Client: What is the target, and where does the binder sit?

Consultant: It is a DUF7683 domain-containing protein from an unclassified Leptolyngbya. A helical minibinder sits across several of its strands and neighbouring loops. Every structure and outcome here is a computed prediction, with no measured affinity behind it.

Client: Here is the target: MTDPIKVQTRSTSSPDSHSIIRVLRWYEKNGDRLVGETVLNTIELPDLQRLFQEAADNLMVDSYPVSVAQVEPLQRAIPEVIDLSAYDYYVGCDAI

And the starting binder: RFYYELPEDIRDFVVYQIRRRGNLSRVLRFLREELGLSEDDIFDVVIEIAENNLGMSPSEIDTLMFLFRLLIERQ

This is the structural model for those sequences.
């Protein structure tokens, strides 16, 4: 079935060195089109856990919808204006 | 075995969640608990979908797999 020889790939990665960054993403309300994304440089995981009422052991890998309760702290962290009437906003993450 | 012949609605659900970086925990839970896939099979399914449905680069797949490993190890 498979060829017996596995060649060690020289793919892009050496040992895994990823770290998590927190991002705000916003989408058009009528579809899945990503309109914008920005890094939440000054907000750390404990702050997000408090803001979204998540437990301290929740790494918040999933996306969390932004409601009016979350806007002010997020607004302070980014230059873009948050407008919940214009877009759907989510706090999520990426690995770098 | 489901990752090769997944029902179309299940495949569509997984594609959606990966594309948006949505609820990856729900993807993991569904594949593990509802479909009974092993962790290795889950990784194979996610990689196949990322390559074939989403056209993700090897670098993008590496980051996605890192996120899934975090979910498996911590939750």
């Amino acid at each position: 079935m498979t060829d017996p020889i596995k060649v060690q790939t020289r793919s892009t990665s050496s040992p895994d060195s990823h770290s998590i960054i927190r991002v705000l993403r916003w989408y058009e309300k009528n579809g899945d089109r990503l309109v914008g994304e920005t890094v939440l440089n000054t907000i750390e995981l404990p702050d997000l856990q408090r803001l979204f009422q998540e437990a301290a052991d929740n790494l918040m890998v999933d996306s969390y919808p932004v409601s009016v309760a979350q806007v002010e702290p997020l607004q302070r962290a980014i230059p873009e204006v948050i407008d919940l009437s214009a877009y759907d906003y989510y706090v999520g993450c990426d690995a770098i | 075995r489901f990752y090769y012949e997944l029902p179309e609605d299940i495949r569509d659900f997984v594609v959606y969640q990966i594309r948006r970086r949505g609820n990856l925990s729900r993807v993991l839970r569904f594949l593990r608990e509802e479909l009974g896939l092993s962790e290795d099979d889950i990784f194979d399914v996610v990689i196949e979908i990322a390559e074939n449905n989403l056209g993700m680069s090897p670098s993008e797949i590496d980051t996605l797999m890192f996120l899934f490993r975090l979910l498996i190890e911590r939750q």

How do they meet?

Consultant: Binder helix 1 lies against target Tyr27, Asp32 and Tyr90. The following loop and the start of helix 2 hydrogen-bond to target Asp62 and Ser63, while helix 4 covers target His18, Ile20, Val61, Cys93 and Ala95. Each variant is built on and compared with the reference, the best design so far.

Client: What does D62G/F66M do in helix 4?

Consultant: The binder's own Asp62 grazes target His18, and its Phe66 rests on His18 and Ala95. The variant is inferior by the score. Glycine makes no lasting contact and methionine keeps only Ala95, so aromatic cover of His18 may matter, though glycine could also loosen the helix.

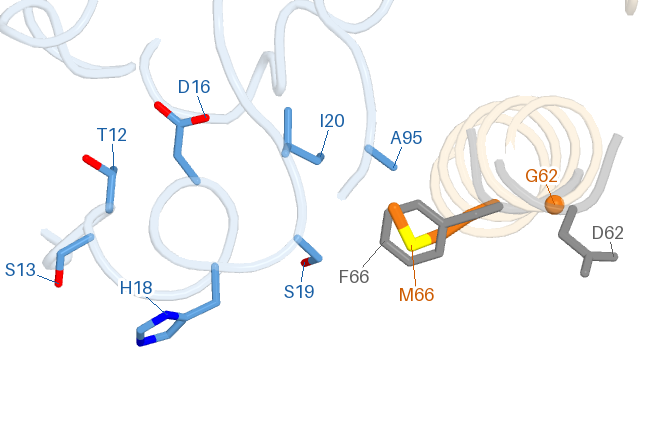
D62G/F66M, with old side chains gray, new ones orange, and target residues including His18 and Ala95 blue. In every panel, a dashed line is a polar contact in that particular model; only those that persist from model to model count as bonds in the text.

Client: And L67N/L71Y, further along?

Consultant: Both leucines touch target Val61, and Leu67 also meets target Cys93. This pair is far inferior, and no reliable pose emerges. Polar groups plausibly suit this greasy patch poorly.

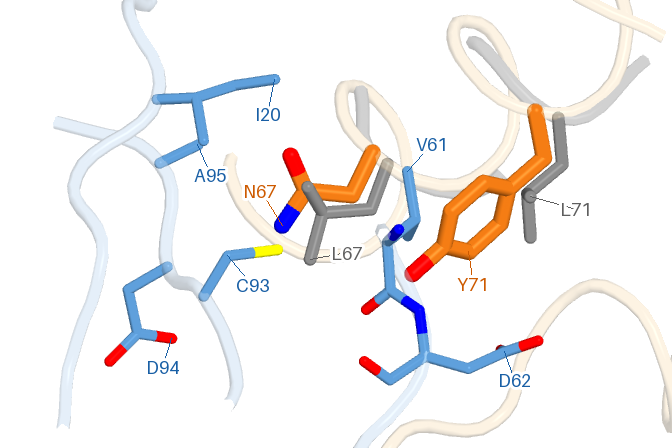
L67N/L71Y laid onto the earlier pose, near target Val61 and Cys93.

Client: What about S25H/F66L?

Consultant: Binder Ser25, in helix 2, hydrogen-bonds to target Asp62, while Phe66 covers target His18 and Ala95. By the score, the result is far inferior. Its placement is uncertain; losing either the small hydroxyl or the ring could be responsible.

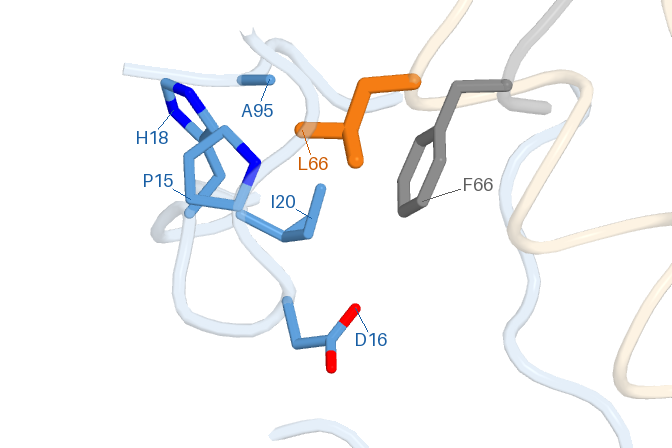
F66L beside target His18, Ile20 and Ala95.

Client: How does T63Y/F66T fare?

Consultant: Both original residues lean on target His18 and Ala95. The variant proves far inferior, without a dependable pose. Swapping the small and large side chains may spoil the fit.

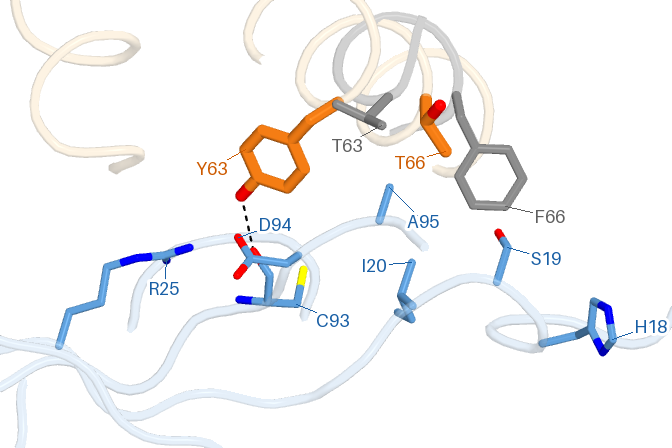
T63Y/F66T near target His18, Asp94 and Ala95.

Client: And R20K/L67F?

Consultant: Binder Arg20, in helix 1, has a backbone hydrogen bond with target Tyr27 and lies against it and Tyr90. Binder Leu67 meets target Val61 and Cys93. The score rates this inferior. Lysine forms a salt bridge with target Asp32 and phenylalanine reaches more surface, but the binder shifts, and its Thr63 and Leu70 leave target His18 and Ile20. The gains may come at their neighbours' expense.

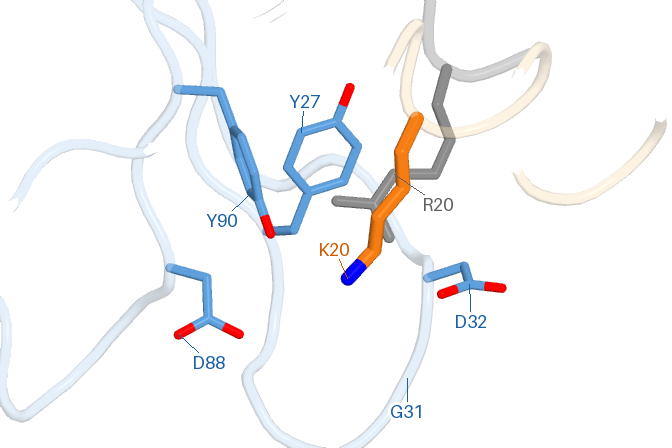
R20K among target Tyr27, Asp32 and Tyr90.

Client: What happens with G22Y/S25R?

Consultant: Binder Gly22, in the loop, bonds backbone to backbone with target Ser63, and Ser25 holds target Asp62. This comes out far inferior, with no trustworthy placement. Such a close backbone approach probably leaves little room for bulk.

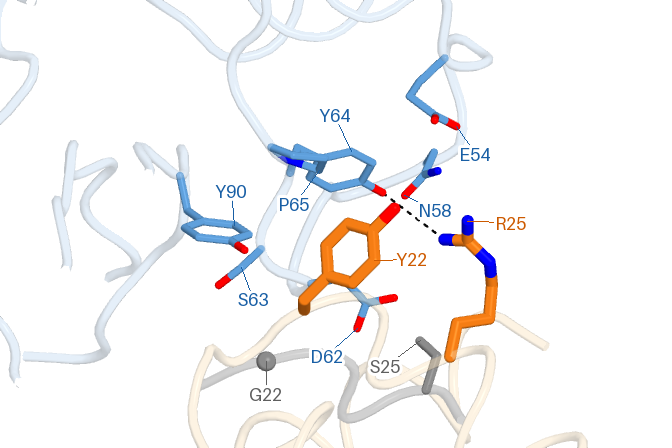
G22Y/S25R around target Asp62, Ser63 and Tyr64.

Client: And R20E/L71M?

Consultant: The arginine contacts target Tyr27 and Tyr90, the leucine target Val61. The variant is far inferior by the score, and its pose is unresolved. Glutamate might be repelled by target Asp32, though methionine could share the blame.

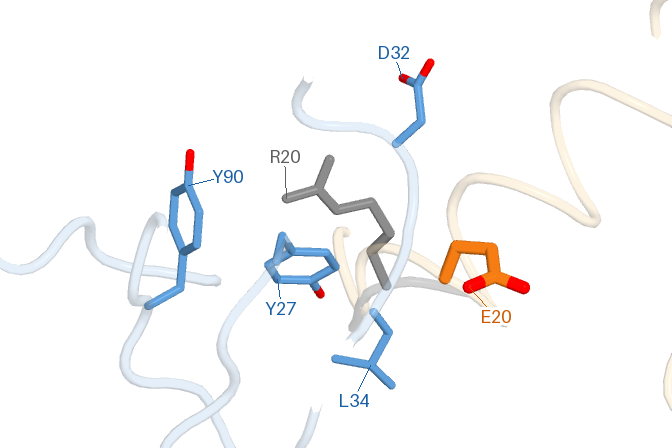
R20E near target Tyr27, Asp32 and Tyr90.

Client: What of T63S/F66Y?

Consultant: These again replace the pair on target His18 and Ala95. The variant is superior by the score and becomes the reference. Serine hydrogen-bonds to the Ala95 backbone, and tyrosine keeps both old partners while adding target Ile20. Binder Leu67 also reaches Ala95, although Arg21 loses a backbone bond to target Ser63. Keeping a small residue beside an aromatic one seems to fit, but neither mutation can take sole credit.

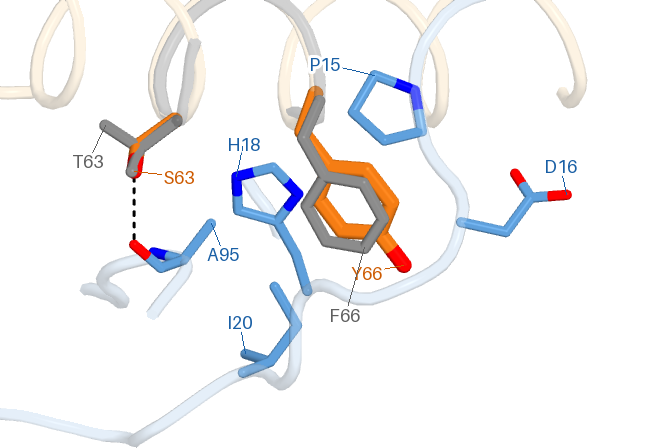
T63S/F66Y with target His18, Ile20 and Ala95.

Client: How about Y16F/Y66N?

Consultant: Binder Tyr16, in helix 1, rests on target Asp32, and Tyr66 spans target His18, Ile20 and Ala95. The outcome is far inferior. The binder moves, phenylalanine only brushes Asp32, and asparagine retains just His18. This again suggests that position 66 needs its ring.

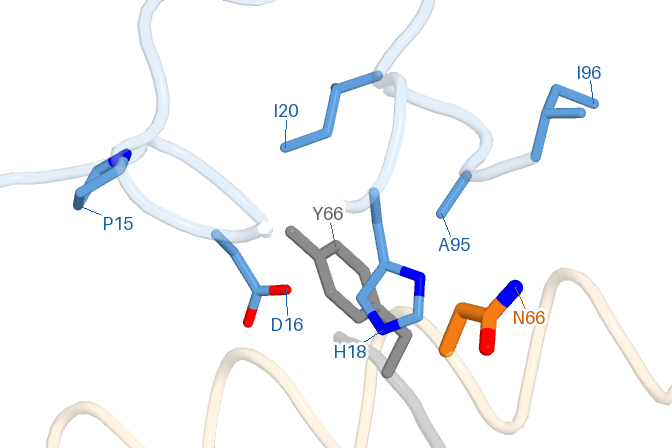
Y66N beside target His18, Ile20 and Ala95.

Client: And L67H/R69G, in helix 4?

Consultant: The leucine sits on target Val61, Cys93 and Ala95; the arginine skims target Asp16. By the score, this is far inferior. Histidine bonds to the Val61 backbone, but the pose changes and binder Gly22, Leu24 and Ser25 lose their backbone bonds to the target. The new polar contact apparently cannot repay that loss.

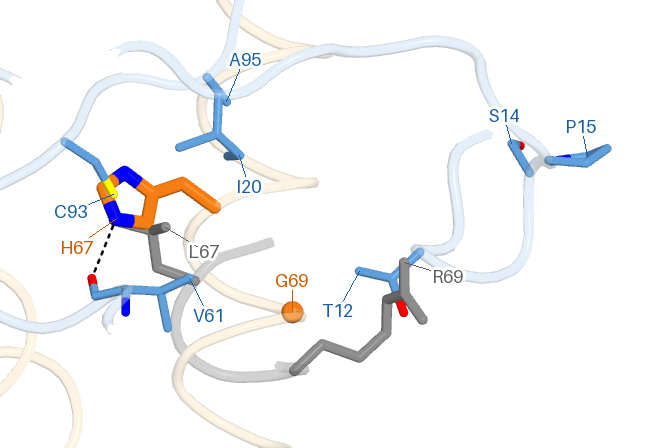
L67H/R69G near target Val61, Cys93 and Ala95.

Client: What does S25E/L70Q give?

Consultant: Binder Ser25 bonds to target Asp62, and Leu70 now lies on target Leu59 and Val61. It gives a far inferior design. Glutamate keeps the backbone bond but puts negative charge beside Asp62, while glutamine keeps only Val61. The binder shifts and its Gly22 bond breaks. Repulsion and reduced nonpolar packing probably both contribute.

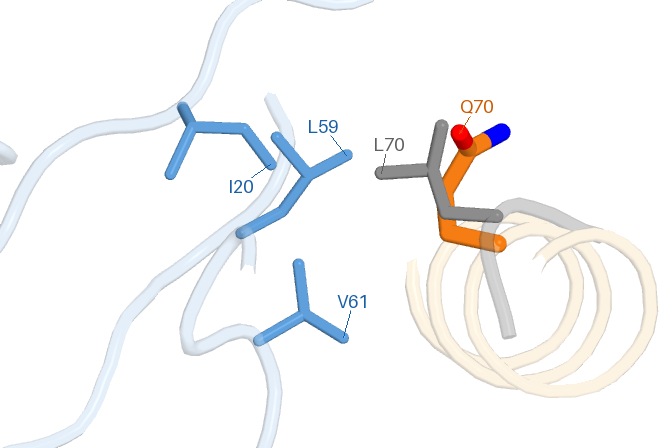
L70Q with target Ile20, Leu59 and Val61.

Client: And N23M/V46I?

Consultant: Binder Asn23, in the loop, hardly reaches target Asp62, and Val46, in helix 3, has no persistent target contact. The score finds this superior, so both mutations carry forward. Methionine settles against Asp62, a plausible source of the gain, though isoleucine, still off the interface, might help internally.

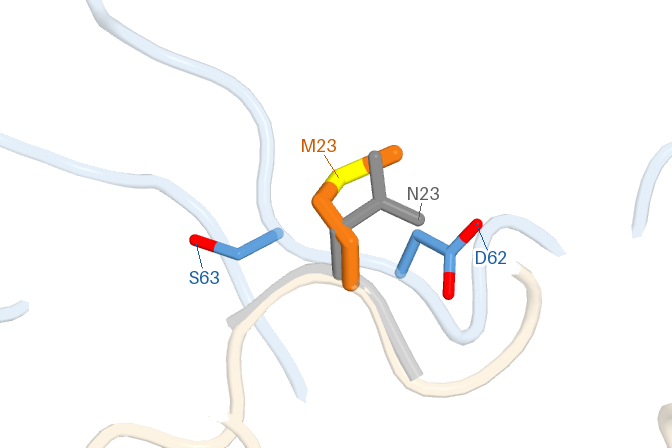
N23M beside target Asp62 and Ser63.

Client: What about M23F/R74K?

Consultant: Binder Met23 touches target Asp62. Binder Arg74, in helix 4, lies along target Asp57, Asn58 and Leu59, with a salt bridge to Asp57 and a hydrogen bond to its backbone. The variant is inferior. Phenylalanine only grazes the target, and lysine keeps just the Asp57 interactions, so thinner packing at either spot may explain it.

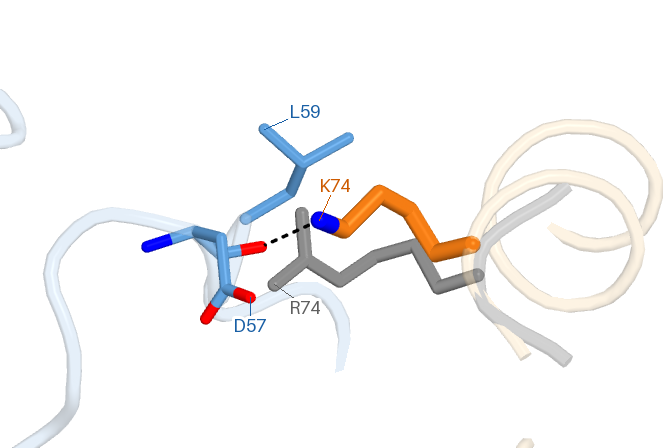
R74K near target Asp57 and Leu59, with the old binder laid onto the new pose.

Client: And R74Y alone?

Consultant: It replaces the same arginine, along target Asp57 to Leu59. The score is about level, and the reference stays. Tyrosine touches only Leu59, which suggests the salt bridge is dispensable.

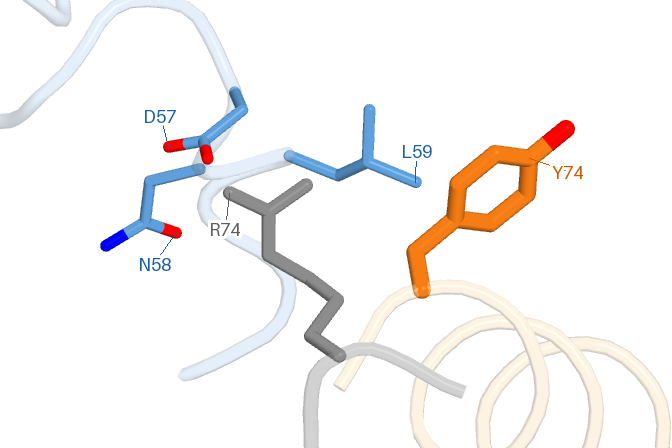
R74Y with target Asp57, Asn58 and Leu59.

Client: How does R74Q compare?

Consultant: Again the starting point is arginine paired with target Asp57. This variant is superior by the score and is the new reference. Glutamine nestles against target Asn58 and hydrogen-bonds to the backbone of target Leu59. Fit to this loop seems to count for more than charge.

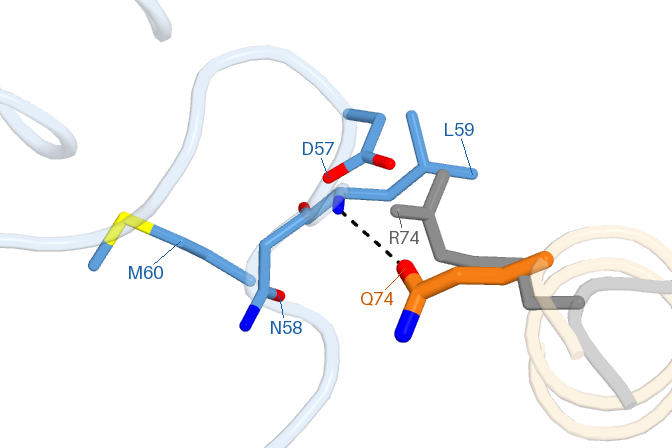
R74Q with target Asp57, Asn58, Leu59 and Met60.

Client: And L71Y by itself?

Consultant: The leucine contacts target Val61. Its replacement is far inferior. Tyrosine touches target Val61 and Asp62, but binder Leu67 leaves Val61, and binder Arg20 loses a salt bridge it now makes with target Asp32. The ring probably crowds this patch.

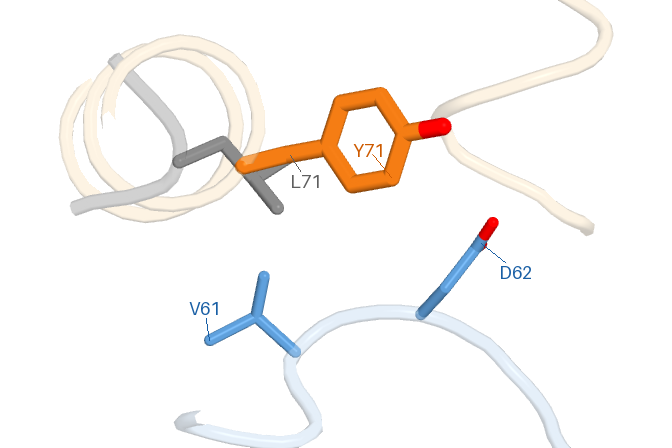
L71Y beside target Val61 and Asp62.

Client: What does D12E do?

Consultant: Binder Asp12, in helix 1, has no stable target partner. The score is essentially unchanged, so the mutation is not kept. Glutamate finds no partner either and preserves the charge, which may be why little changes.

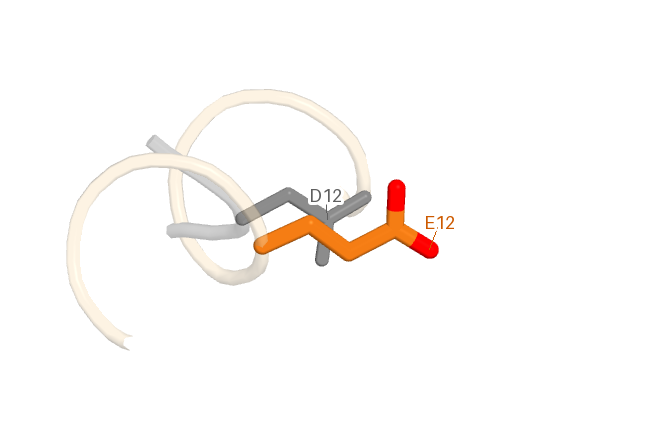
D12E, with no target residue near enough to draw.

Client: And L28R/D41E?

Consultant: Neither binder Leu28, in helix 2, nor Asp41, in helix 3, steadily touches the target. The variant is far inferior. The new residues also stay clear, yet contacts rearrange: binder Met23, Leu70 and Gln74 lose target Asp62, Leu59 and Asn58 respectively, while others form. Direct contacts do not explain this; arginine might disturb the binder's fold.

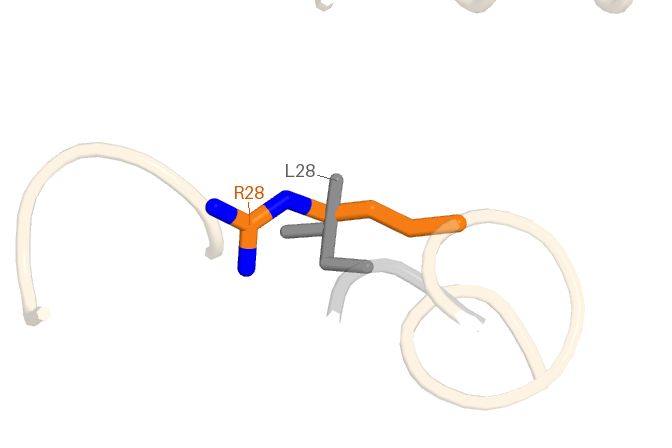
L28R, with no target residue near enough to draw.

Client: Which design is best overall?

Consultant: The one carrying N23M/V46I/T63S/F66Y/R74Q. It is far superior to the start by the score, and its interface is confidently predicted: RFYYELPEDIRDFVVYQIRRRGMLSRVLRFLREELGLSEDDIFDVIIEIAENNLGMSPSEIDSLMYLFRLLIEQQ

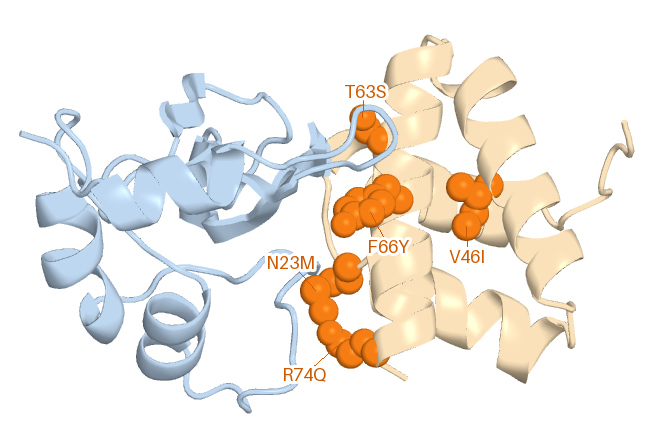
The final complex, target pale blue and binder pale orange, with side chains that differ from the start as orange spheres.

Client: So what does this target want from a binder?

Consultant: On binder helix 4, the predictions favor a small hydroxyl residue at 63 for the target's Ala95 backbone, an aromatic at 66 over target His18 and Ile20, leucines at 67, 70 and 71 around target Val61, and glutamine at 74 for the target's Leu59 backbone.

They also favor binder Gly22, Met23, Leu24 and Ser25 lying close against target Asp62 and Ser63. Binder Tyr16 and the arginines at 19 and 20 meet target Asp32, while the arginine at 21 pairs with target Glu37 and Asp94.

They disfavor bulk at binder positions 22, 25 and 71, negative charge at 20 or 25, polar replacements for the leucines, and losing the ring at 66. Most of these preferences rest on paired mutations; the clearest are to choose glutamine at 74 and avoid tyrosine at 71.